Designing a minibinder against a phage terminase small subunit

A helical surface that mixes greasy side chains with charged ones poses a double problem: a binder must cover the hydrophobic patches without stranding a charge away from water or a partner. Our target, the P27 family phage terminase small subunit from Negativicutes, offers such a surface.

The target sequence: MTKKEQARTALKQQYVDDLTPLLDTTTDAQRKCVLRILIDKIAYLTVYLEELQKDTLKTGVVVKYDNGGGQTGLRIHPAAQVYTQYSKTLNAALKQLQSFLPADTSTPDALTDFLGTHTVTKKK

The starting binder, a helical protein of 82 residues: SPLSSPAGKEAVLERALQRFSELHRRMEAAEEEAGDEDEYRAAMEVYYDFIESEDAQELLREMEEAFRDDPDMQGFVAMYRQ

Every structure and effect on binding here is a computed guess, presumably reasonable but never measured. Each step makes one substitution in the incumbent, the best binder so far, and is judged against it.

We begin with G75Y, and the predicted interaction with the target suffers greatly. G75, in the binder's fourth helix, only grazes the target's Q96, and with tyrosine no reliable bound arrangement emerges. Perhaps there is no room for a ring where glycine sits.

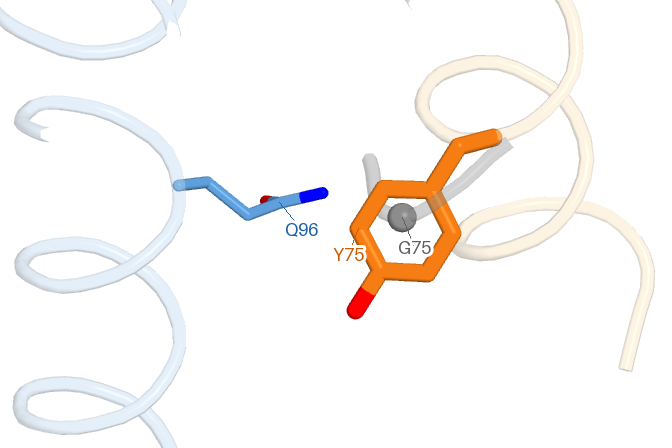
G75Y beside the target's Q96, with the old side chain gray, the new one orange and target residues blue. In every panel, a dashed line is a polar contact in that particular model; the text goes by what most predictions agree on, which may be fewer bonds.

With H24K, modelled association seems to deteriorate sharply. H24, in the first helix, hydrogen bonds to the target's D40 and rests against its K41 and Y44. Lysine could in principle pair with D40, yet the complex becomes uncertain. A flexible cation beside the target's K41 may be a poor replacement for a compact ring.

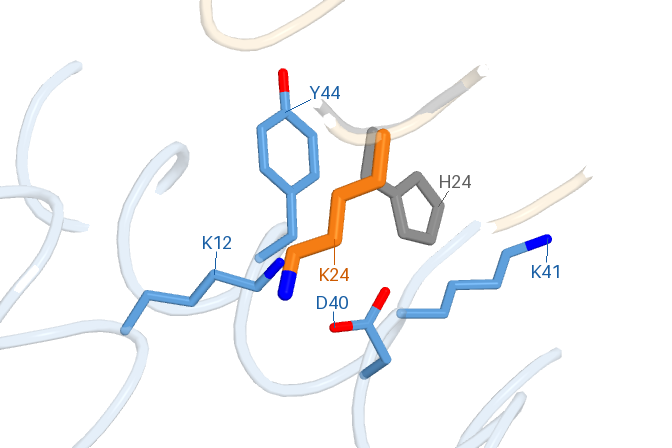
H24K laid onto the earlier pose, with the target's K12, D40, K41 and Y44.

If D72F were made, binding would be expected to weaken severely. D72, early in the fourth helix, forms a salt bridge with the target's R31 and touches its F100. The variant finds no convincing placement. Phenylalanine gives up the charge pair, and may be too bulky to profit from its aromatic neighbor.

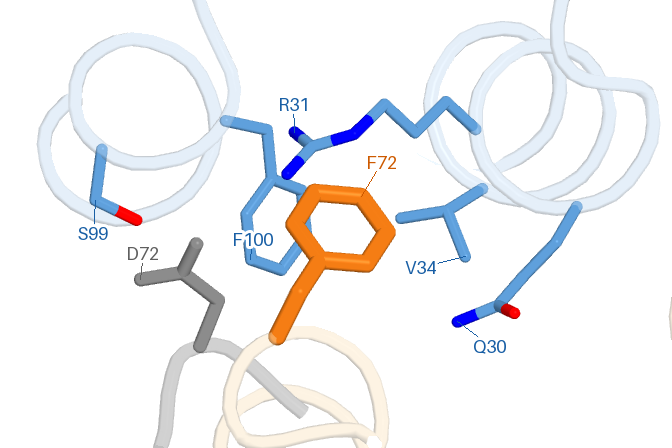
D72F with the target's Q30, R31, V34, S99 and F100.

The predicted outcome of Y80F for engagement of the target is a large loss. Y80, in the fourth helix, lies against the target's K41, and removing its hydroxyl leaves the binder without a dependable position. That hydroxyl has no evident partner on the target, so the contacts do not explain the result.

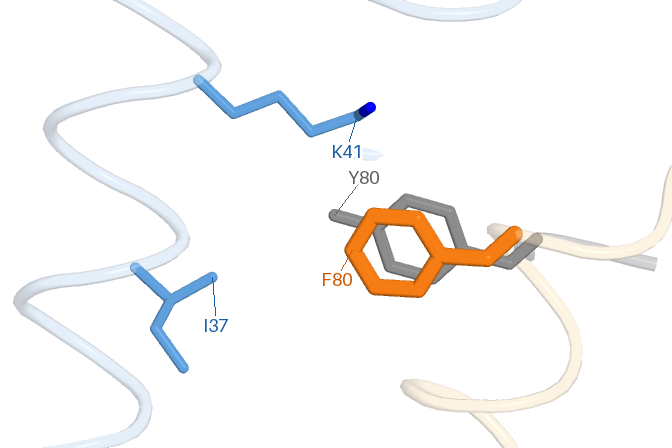
Y80F with the target's I37 and K41.

The computed interaction between the target and the D72P variant benefits greatly. Proline keeps the contact with the target's F100, while D70, in the preceding binder loop, takes over the salt bridge to R31. Proline is often comfortable in the first turn of a helix, and it may steady this one without phenylalanine's bulk. D72P becomes the incumbent.

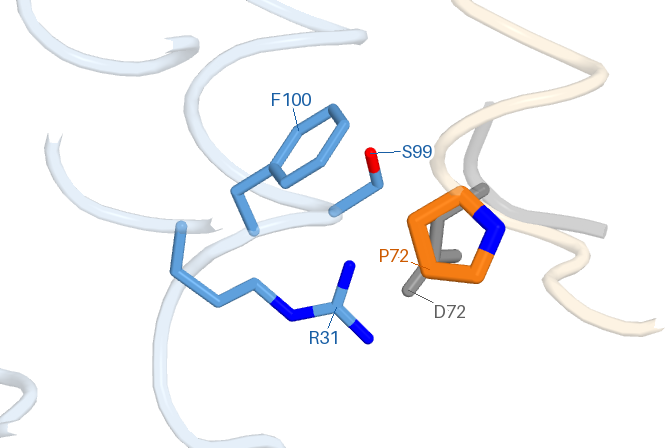
D72P with the target's R31, S99 and F100.

With Y40E, predicted association falls off steeply. In the incumbent, Y40 of the second helix makes a backbone hydrogen bond with the target's Y48 and leans on its V82. Glutamate lies against the target's Y48, L52 and V82 but loses the bond. Placing a charge among these largely hydrophobic side chains is probably costly.

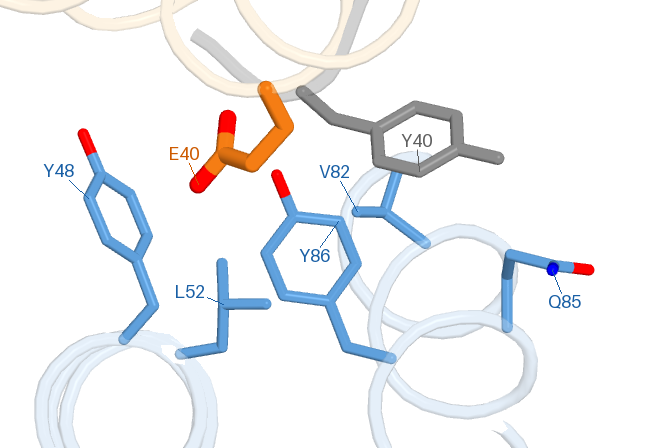
Y40E with the target's Y48, L52, V82, Q85 and Y86.

Were Y40D made, modelled binding would probably be compromised. Aspartate keeps the backbone bond and the V82 contact, and adds hydrogen bonding and packing with the target's Y48. That may be why it costs less than glutamate, but both acids suggest that this patch prefers an uncharged ring.

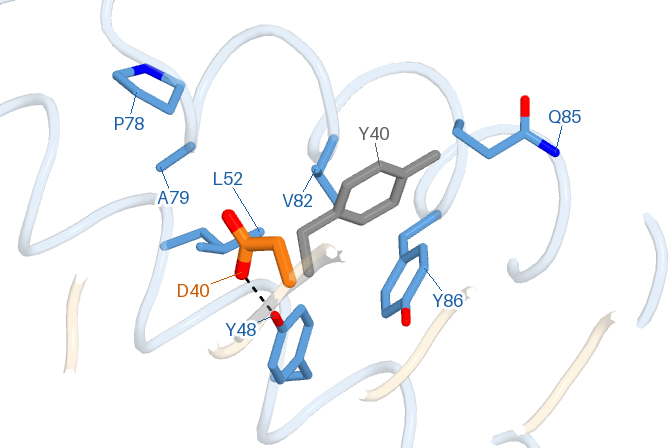
Y40D with the target's Y48, L52, P78, A79, V82, Q85 and Y86.

For L17K, the computed outcome is a heavy loss. L17, in the first helix, nestles against the target's C33 and I37, whereas the lysine variant cannot be placed with confidence. Neither neighbor can compensate a charge, so burying one here is likely to be expensive.

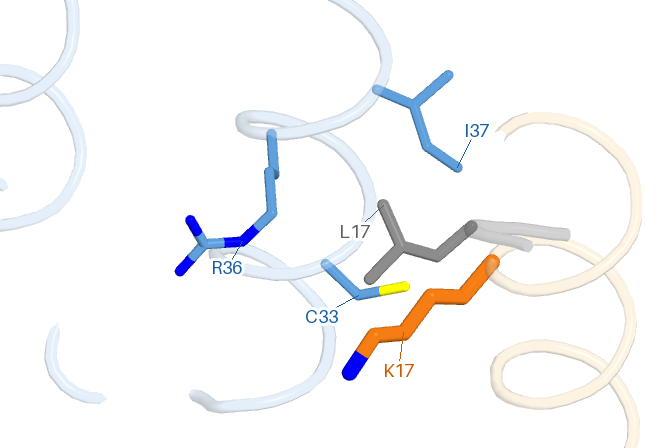
L17K with the target's C33, R36 and I37.

The predicted interaction with the H24Y variant suffers. Tyrosine still meets the target's K41 and reaches its Y44, but the hydrogen bond to D40 disappears, and binder E28 loses touch with Y44. Taken with the lysine result, this suggests that histidine combines the right size with a well-aimed hydrogen bond.

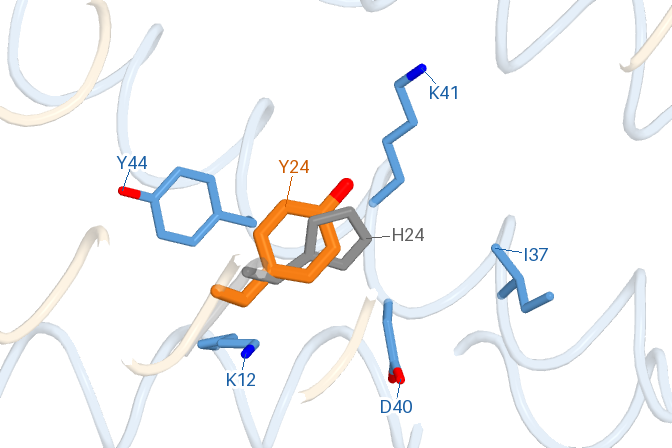
H24Y with the target's K12, I37, D40, K41 and Y44.

With E54P, modelled association seems to hold. Neither glutamate nor proline at this position in the third helix makes a lasting contact with the target, which plausibly explains the indifference. The incumbent stays.

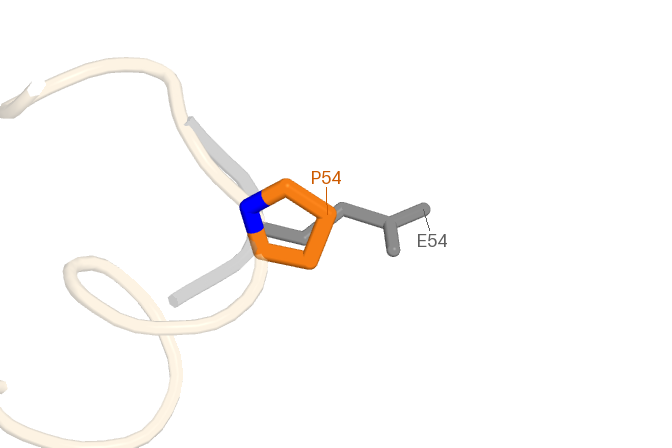
E54P, with no target residue near enough to be drawn.

If M79I were made, predicted binding would be badly compromised. M79, in the fourth helix, lies across the target's A92, A93 and Q96, and isoleucine yields no trustworthy complex. Both are hydrophobic, so shape is the likely issue: methionine is long and pliable, while isoleucine is shorter and branches next to the backbone.

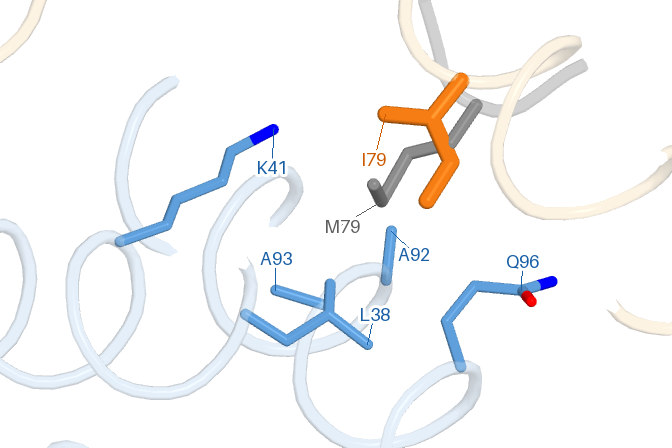
M79I with the target's L38, K41, A92, A93 and Q96.

The computed outcome of E31V is an improvement. E31, in the loop after the first helix, makes a salt bridge with the target's R8, hydrogen bonds to its Y44 and touches its Y44 and Y48. Valine keeps only the Y48 contact. Meanwhile binder H24 settles against the target's D40, E33 gains a backbone hydrogen bond with E5, and E37 reaches P78, although the binder's L13, E32 and Y40 each give up some packing. Exposed salt bridges often contribute little, and a small nonpolar group may suit the tyrosine better while letting the loop resettle. E31V joins D72P in the incumbent.

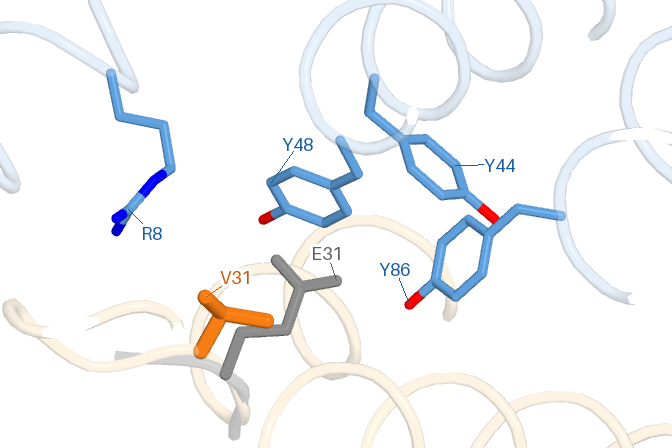
E31V with the target's R8, Y44, Y48 and Y86.

The predicted interaction with the F76W variant suffers severely. F76, in the fourth helix, fits among the target's V34, I37, L38 and F100 and makes a backbone hydrogen bond with Q96. With tryptophan the bound arrangement is in doubt, presumably because this hollow cannot take the larger ring.

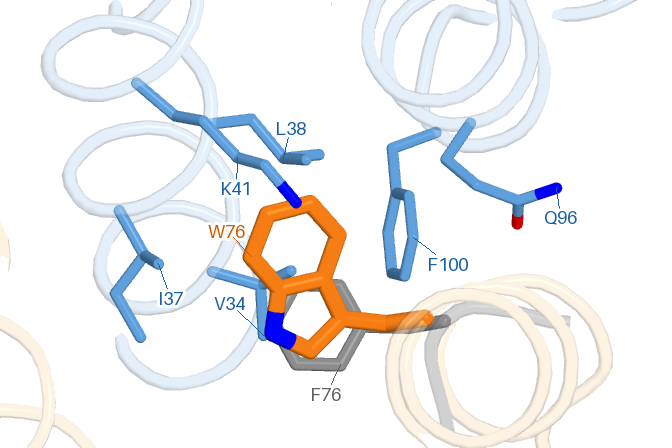
F76W laid onto the earlier pose, with the target's V34, I37, L38, K41, Q96 and F100.

With F67S, computed association seems about the same. F67, in the third helix, touches the target's Q30; serine makes no steady contact, and the binder shifts. Its L17 leaves the target's I37 for Q30 and V34, S21 replaces F20 against I37, and K9 loses Q30. These exchanges may roughly cancel, and the substitution is not kept.

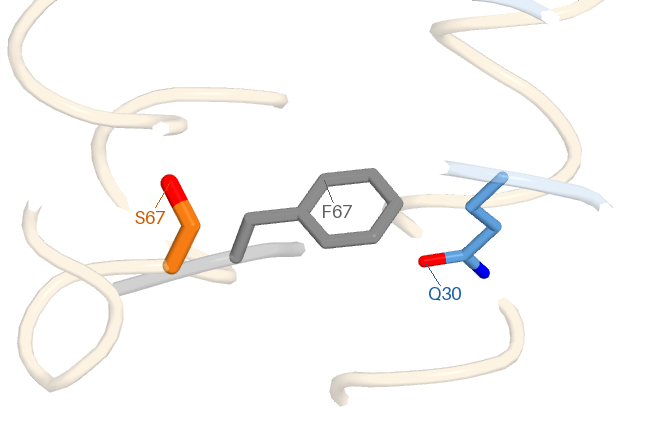
F67S with the target's Q30.

Were E32A made, binding would be expected to weaken greatly. Loop residue E32 makes a backbone hydrogen bond with the target's R8, which alanine merely touches. Binder E33 also loses its bond to the target's E5, and Y40 lets go of E51 and Y86. New contacts from the binder's Y48 to Q85 and Y80 to K41 evidently do not compensate. The glutamate may help hold the loop in place.

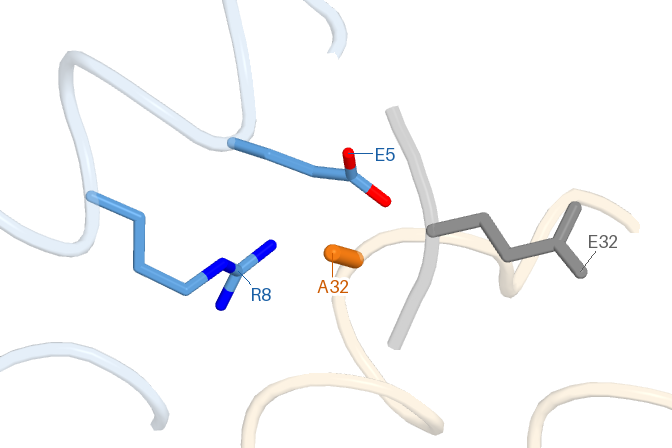
E32A with the target's E5 and R8.

The predicted outcome of E33F is a loss. E33, in the same loop, rests against the target's T2, K4 and E5, with a backbone hydrogen bond to E5, while phenylalanine holds no contact. Binder E32 now touches E5, Y80 replaces Y47 in hydrogen bonding to the target's K41, and binder E39 comes near the like-charged E51. This polar end of the target seems to offer a ring little.

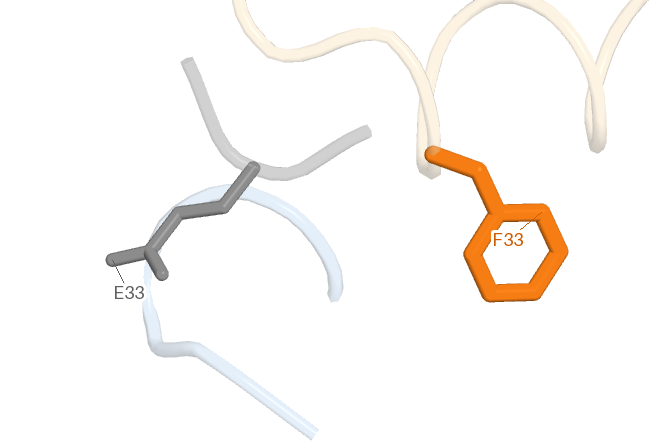
E33F, with the old binder laid onto the new pose and no target residue near enough to be drawn.

The best design overall is E31V/D72P, whose confidently modelled interface is predicted to be far better than that of the starting binder.

Its sequence: SPLSSPAGKEAVLERALQRFSELHRRMEAAVEEAGDEDEYRAAMEVYYDFIESEDAQELLREMEEAFRDDPPMQGFVAMYRQ

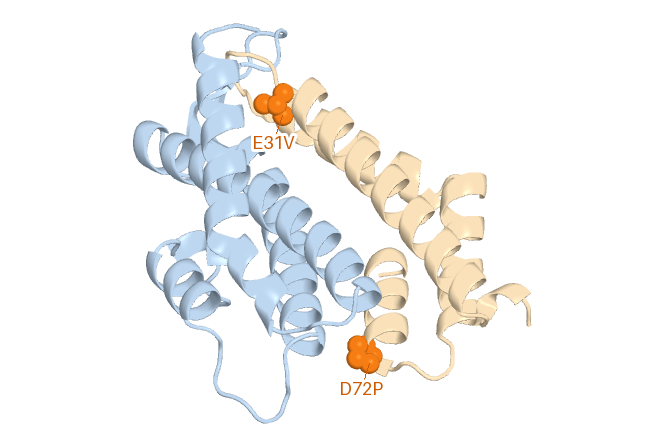
The whole final complex, with the target pale blue, the binder pale orange and the substituted side chains as orange spheres.

What, then, do the predictions favor against this target? Its hydrophobic face wants closely fitted nonpolar side chains from the binder: leucine at 17 against C33 and I37, phenylalanine at 76 among V34, I37, L38 and F100, and methionine at 79 over A92 and A93. Proline at 72 suits the edge by F100, with binder D70 answering the target's R31. Glycine at 75 and tyrosine at 80 are best retained.

Farther along, the predictions favor histidine at 24 for the target's D40, tyrosine at 40 and valine at 31 beside its Y48, and glutamates at 32 and 33 facing its first helix. Positions 54 and 67 tolerate the changes tried. They disfavor charges against hydrophobic patches, large rings at 72 and 75, and trimming or aromatic replacement of those loop glutamates. Even conservative exchanges at 76, 79 and 80 are predicted to be costly.